# A nanobody against a MoaD/ThiS family protein

The target is a MoaD/ThiS family protein from Ignisphaera aggregans. All structures and binding effects described here are inferred by computation, and none has been measured.

Target sequence: MKKKICVKLKVLPPFTPNLKTIESMLHLEDGPTLAKLLTKASNQGILEINKLIEGDELKDNIVILINGKTIFDLKQELNDGDRVVIMPLAPGG

Starting nanobody: QVQLQESGGGLVQAGGSLRLSCAASGNTNLIVAMGWYRQAPGKERELVASILGYRRTNYADSVKGRFTISRDNAKNTVYLQMNSLKPEDTAVYYCAAEVLDIPEDYTYPPRIVVYWGQGTQVTVSS

Folding the sequences together gives this model.
Amino acid sequence: MKKKICVKLKVLPPFTPNLKTIESMLHLEDGPTLAKLLTKASNQGILEINKLIEGDELKDNIVILINGKTIFDLKQELNDGDRVVIMPLAPGG
Amino acid sequence: QVQLQESGGGLVQAGGSLRLSCAASGNTNLIVAMGWYRQAPGKERELVASILGYRRTNYADSVKGRFTISRDNAKNTVYLQMNSLKPEDTAVYYCAAEVLDIPEDYTYPPRIVVYWGQGTQVTVSS
């Protein structure tokens, strides 16, 4: 039996299709990693995954926070109730 | 609110190697990049190497192929492996951390605040 978790996702422009902030609750069942969250969110039209990922890594214009901490590893395991925020990195970084 | 502690500096002969370490403490959750700068007497502080996140690196031309930056994100520690050292590498080396300042209501993009270490002296004798 695969574990099922619920994650709260907030995605800021420019990574949303309509360039407005989207907040959603997503359910994940199968080895719940950041990569799987992003894929599911893309399939649901919440974000455009090609703007976030190049190859096996996050692009350098992206900040992802999980529970208020910057996370860079797509293999990062998620837990039930995690809060994930995706936003642009400000210029000059 | 972020403190940086460098170590590993010292005196070394030309051609030798040193490894610098910089440990970050305090409110480290929002660190997005870390790096090393250096300042020789009478010169401006210059970027030596930086690492964005976990693996995205950048180097000054004068150190490419000789210096390697790496980061242990679990420990919030960045390293600078310095090989084939030259007298021209003599300087005070400063660790820096780029930390997000996120507006509460997202009215503007996050901005970067830079924190600095106290510096560690590297001296390369001929």

Numbering is sequential along each chain, not by an antibody scheme. Target residues are labelled as such, and all others belong to the nanobody.

The starting design sits on all three CDR loops. In CDR1, N29 and I31 hydrogen-bond to target T70, while L30 and V32 rest on target L65 and F72. CDR2 pairs R55 and R56 with the acidic target residues E57 and D60. CDR3 lays L100, Y106, P110 and I112 across a largely hydrophobic surface that includes target L12, V63, M87 and L89.

Step 1. L52Y with D105G is predicted to be helpful and gives the current lead. L52 lay against target D60, whereas Y52 packs on target F72 and hydrogen-bonds to the backbone of target I62. An aromatic ring with a polar tip plausibly suits this mixed surface. Position 105 has no steady contact before or after, though its contribution cannot be excluded.

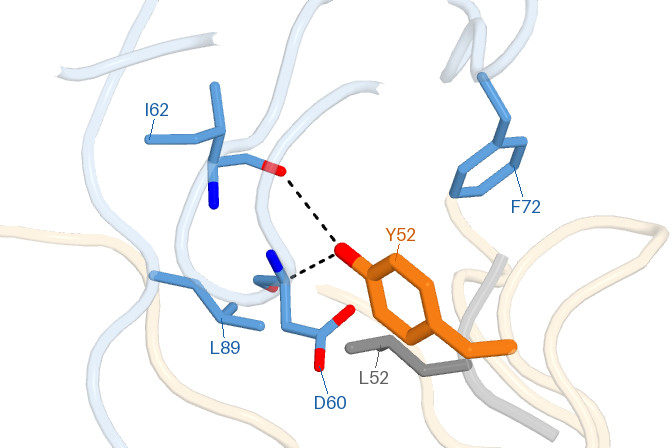
L52Y near target D60, I62 and F72, with the old side chain gray, the new one orange and target residues blue. Each close-up shows one of several predicted models, with close polar atoms joined by dashes; a bond that most other predictions lack is treated as absent in the text.

Step 2. N29D with L100G ranks far worse than the current lead. No reliable binding pose emerges. N29 had rested on target K69 and bonded to target T70, and L100 had covered target V63. Glycine offers no side chain for that hydrophobic contact, a possible cause, but the two changes are not separated.

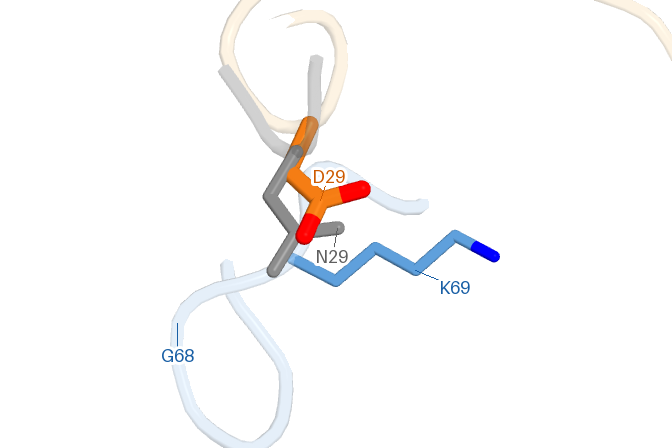
N29D beside target G68 and K69.

Step 3. The predicted effect of N29Q with R56V is negative. Q29 keeps the contacts of N29. Valine, however, forfeits R56's salt bridges to target E57 and D60 and its hydrogen bond to the target L58 backbone. New contacts elsewhere, including a bridge from R55 to target D60, apparently do not compensate.

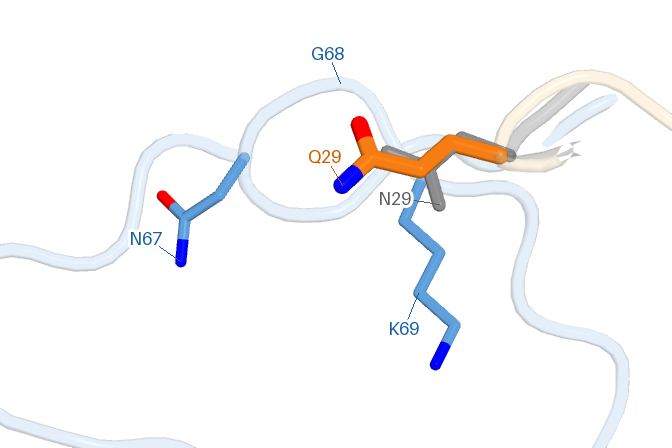
N29Q beside target N67, G68 and K69.

Step 4. Y52E with Y54L is expected to make a weaker binder. Both tyrosines had packed on target F72. Now L54 only grazes it, and E52 has no steady contact, losing the bond to target I62 as well. A negative charge may also be unwelcome near target D60.

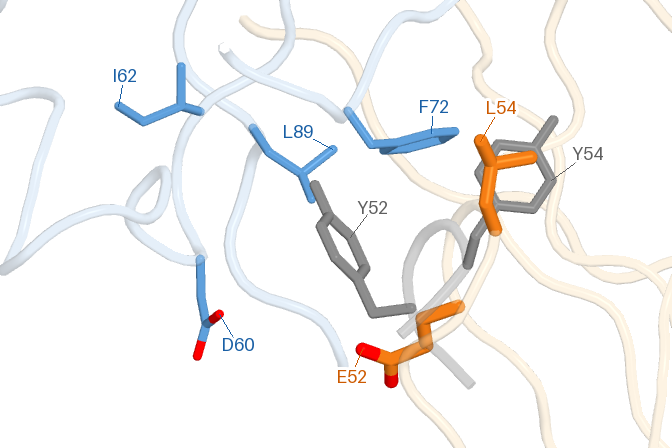
Y52E and Y54L near target D60, I62 and F72.

Step 5. G53K with I112Y is predicted to be very harmful. The complex cannot be modelled with confidence. G53 had just brushed target F72, and I112 had packed on target L89. Both replacements are larger, so crowding at either site could be responsible.

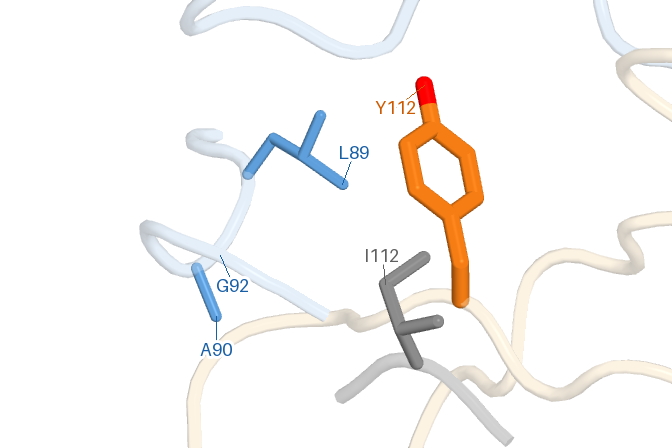
I112Y near target L89, A90 and G92.

Step 6. N29L with I112S ranks worse. L29 preserves the contact with target K69 and the bonds to target T70, which use the nanobody's backbone. The small, polar S112 lets go of target L89, making lost hydrophobic packing the likelier explanation.

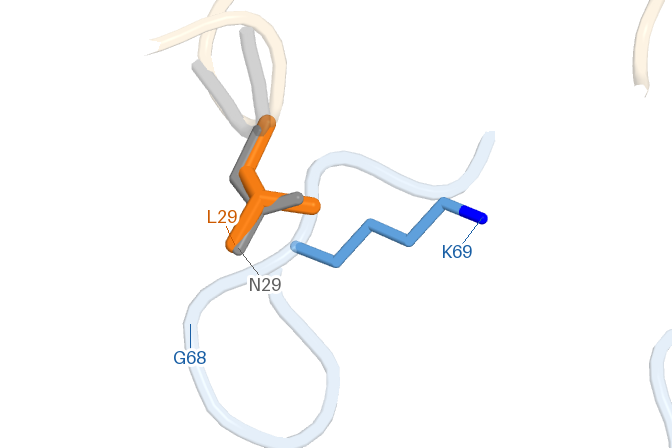
N29L beside target G68 and K69.

Step 7. I102V with Y108V is expected to give a stronger binder, and both are carried forward. V102, like I102, only skims target L65 and M87. V108 lightly touches target L12 and M87, where Y108 had no steady contact. Elsewhere, L100 gains target T70, Y106 gains target L65, and the G105 backbone bonds to target K10, although R56 stops packing on target D60. Smaller side chains may let CDR3 settle more closely.

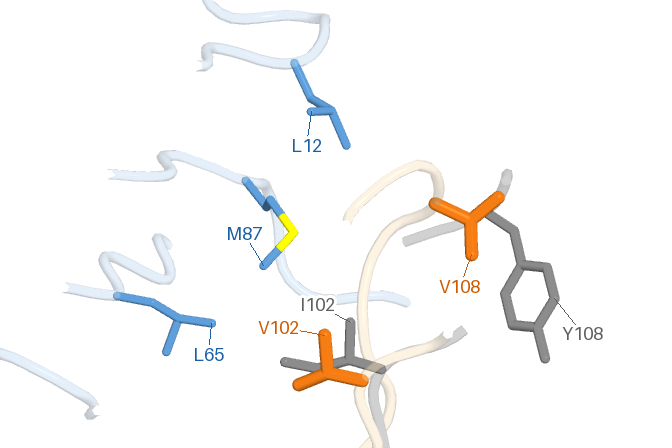
I102V and Y108V near target L12, L65 and M87.

Step 8. For P103D with I112P the predicted effect is positive, and this design becomes the current lead. Position 103 stays without steady contact. P112 keeps the packing on target L89 and adds target G92, which R111 now also meets. R56 gains a bond to the target L58 backbone, while L100 leaves target T70. Proline may stiffen the loop while still supplying a nonpolar surface.

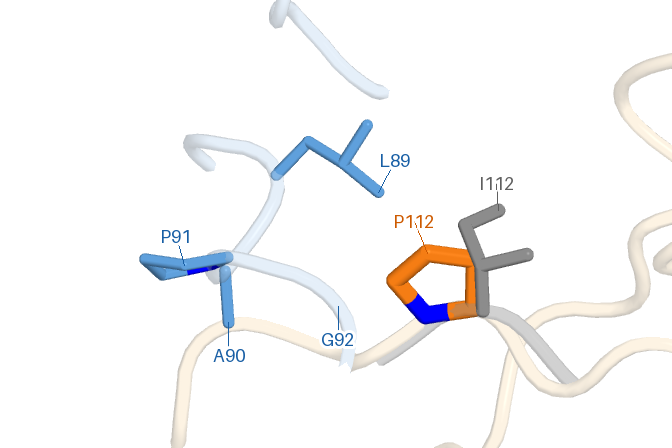
I112P near target L89, A90, P91 and G92.

Step 9. V32I with R56K ranks better, and both changes stay. Isoleucine, one carbon larger, retains target T70 and F72 and also reaches target L89. K56 keeps the salt bridge to target D60 but drops the bond to target L58, and R111 stops packing on target G92. Fuller hydrophobic packing at 32 is a reasonable explanation.

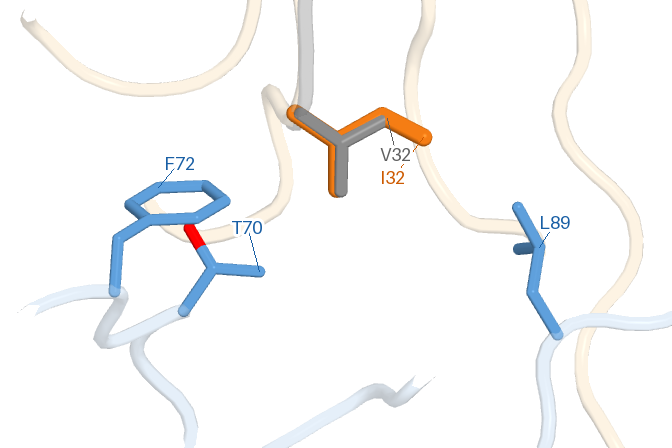
V32I near target T70, F72 and L89.

Step 10. G53L with L100F has a strongly negative predicted effect. Again there is no dependable pose. Phenylalanine may be too bulky for L100's place on target V63, or leucine may not fit beside target F72. Both enlargements of G53 have ranked far worse, but each came with a second change.

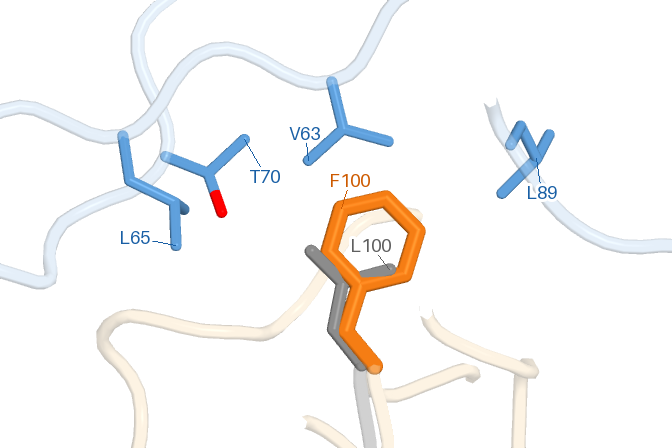
L100F near target V63, L65, T70 and L89.

Step 11. N29D with Y54M is predicted to be harmless but no improvement, so the current lead stands. D29 keeps the contacts with target K69 and T70, while M54 gives up the packing on target F72. That aspartate is tolerated here points to L100G as the main problem in step 2.

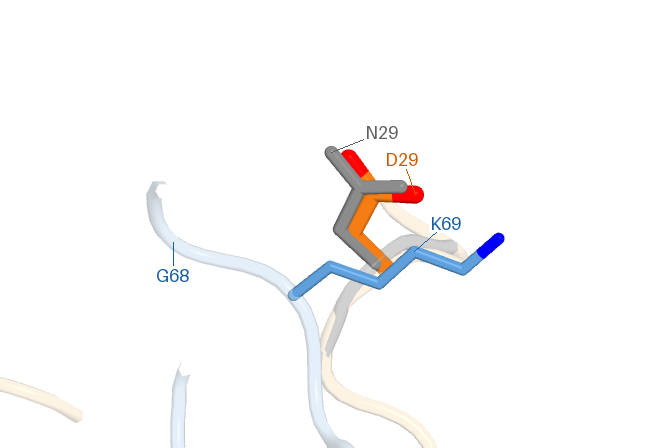
N29D next to target G68 and K69.

Step 12. A much weaker binder is expected from Y106I with P110I. Y106 had spanned target L65, V85 and M87. Of these, I106 keeps only M87, and it takes over G105's backbone bond to target K10. I110 retains target M87 and the backbone bond to target A90 but loses target V63, and P112 slips off target G92. Hydrophobicity alone seems insufficient without the shapes of the two rings.

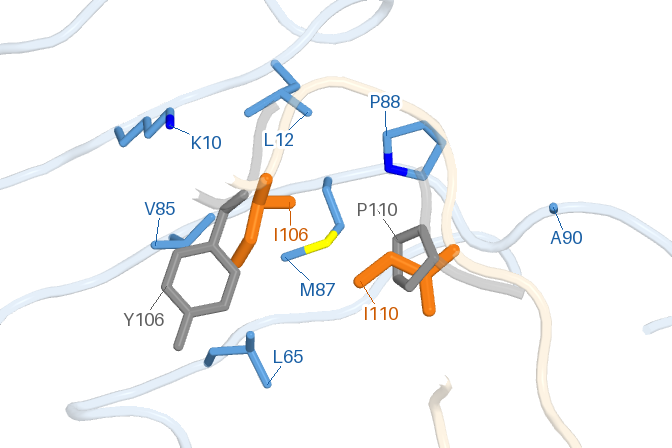
Y106I and P110I near target K10, L65, V85, M87 and A90.

Step 13. Y54D with V114S ranks about level with the current lead and is not kept. D54 makes only slight contact with target F72, and position 114 has no steady contact in either form. With two replacements of Y54 now tolerated, the loss in step 4 probably came mostly from Y52E.

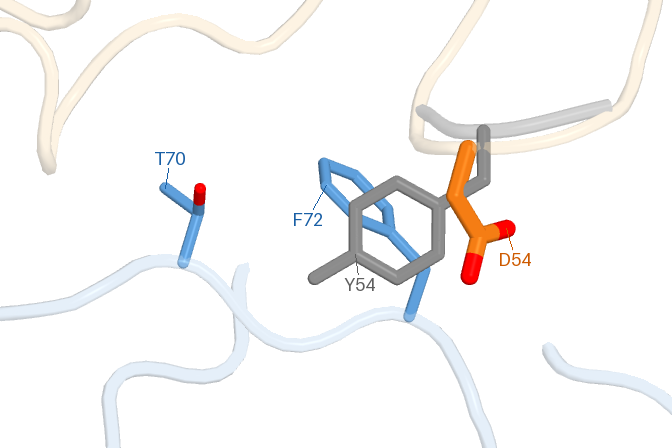
Y54D near target T70 and F72.

Step 14. I32L with L100Q ranks far worse. L32 holds target L89 but loses target T70 and F72. Q100 stays on target V63 and adds a hydrogen bond to target T70, yet I31 loses its own bond to that residue and L30 leaves target L65. Altered branching at 32, a polar group at 100, or both may unseat CDR1.

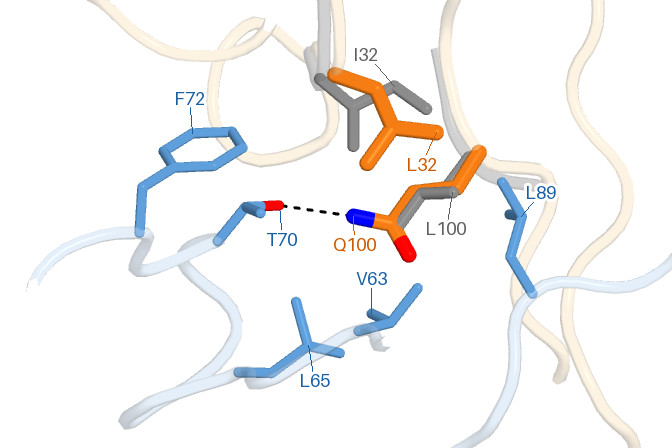
L100Q and I32L near target V63, L65, T70, F72 and L89.

Step 15. N29Y with R111N is predicted to be harmful. Y29 keeps the contacts of N29, and N111, like R111, only grazes target A90, P91 and G92. The losses lie next door, where L30 leaves target L65 and P110 leaves target V63. The contacts do not show which change is responsible.

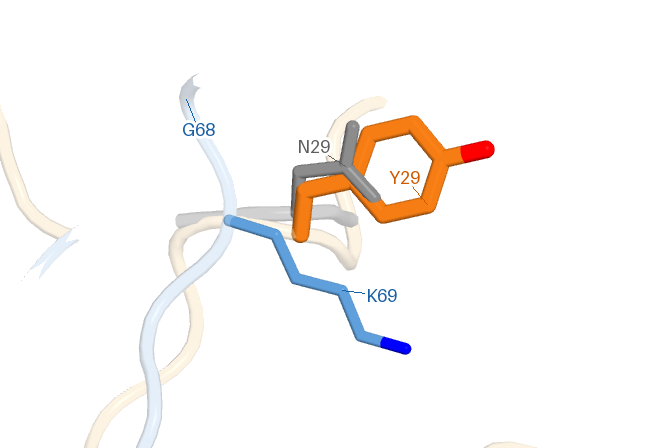
N29Y beside target G68 and K69.

Step 16. The predicted effect of I32V with Y106F is negative. F106 still packs on target L65, V85 and M87, whereas V32 no longer reaches target L89. This mirrors step 9 and supports isoleucine at 32, although the missing hydroxyl at 106 may also matter.

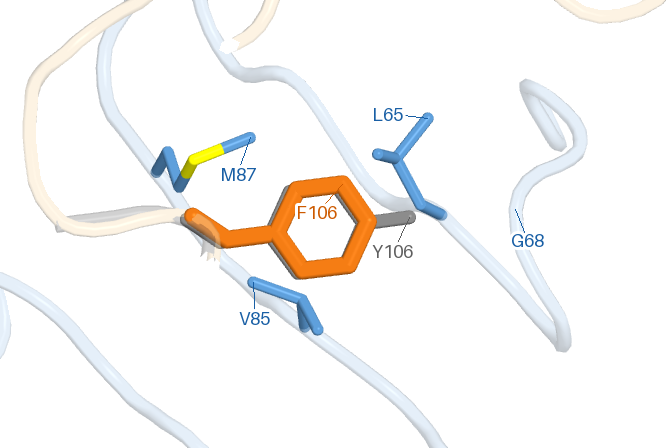
Y106F near target L65, G68, V85 and M87.

Step 17. L30S with G105F is expected to bind much more weakly. Serine abandons L30's packing on target L65 and merely brushes target T70. F105 keeps the backbone bond to target K10, and R111 regains target G92. The lost hydrophobic contact is the visible cost, but replacing glycine could also strain CDR3.

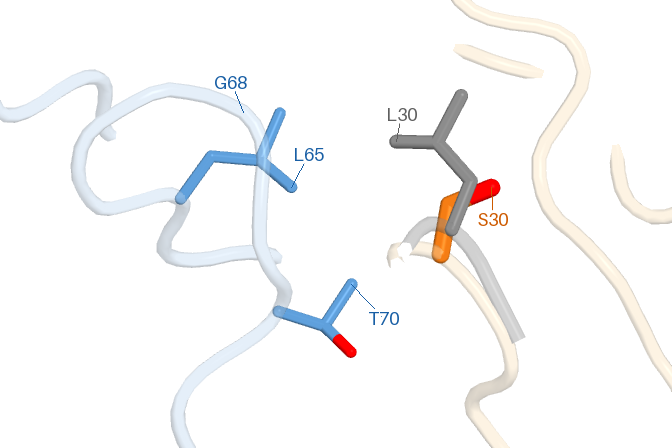
L30S near target L65, G68 and T70.

The best design overall is the one from step 9. It carries V32I, L52Y, R56K, I102V, P103D, D105G, Y108V and I112P, ranks far better than the start, and has a confidently predicted interface.

Final nanobody: QVQLQESGGGLVQAGGSLRLSCAASGNTNLIIAMGWYRQAPGKERELVASIYGYRKTNYADSVKGRFTISRDNAKNTVYLQMNSLKPEDTAVYYCAAEVLDVDEGYTVPPRPVVYWGQGTQVTVSS

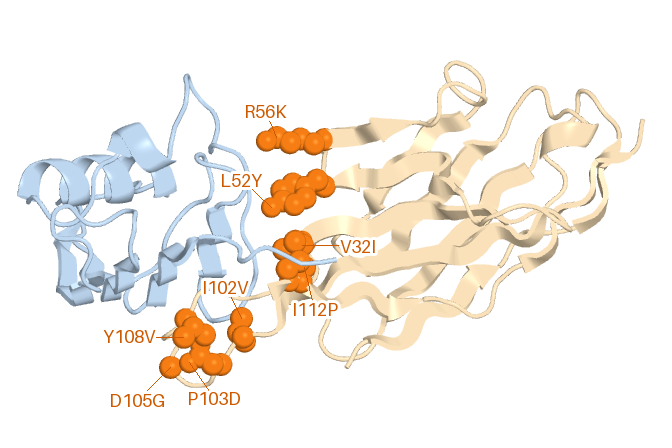
The final complex, with the target pale blue, the nanobody pale orange and side chains that differ from the start as orange spheres.

Because the changes came in pairs, the preferences at single positions are inferences. The predictions favor close-fitting nonpolar side chains over the target's hydrophobic surface: L30 on target L65, I32 across target T70, F72 and L89, and L100 on target V63. They also favor rings, with Y52 on target F72, Y106 across target L65, V85 and M87, and prolines at 110 and 112 along the stretch from target M87 to G92. A positive charge at 56 suits target D60. The backbones of residues 29 and 31, 105 and 110 anchor the loops to target T70, K10 and A90, respectively.

Positions 54 and 114 appear permissive, and 29 accepts aspartate. The predictions argue against enlarging G53 or G105, placing an acid at 52, removing the charge at 56, putting serine at 30 or 112, or exchanging L100 for a tiny, bulky or polar residue.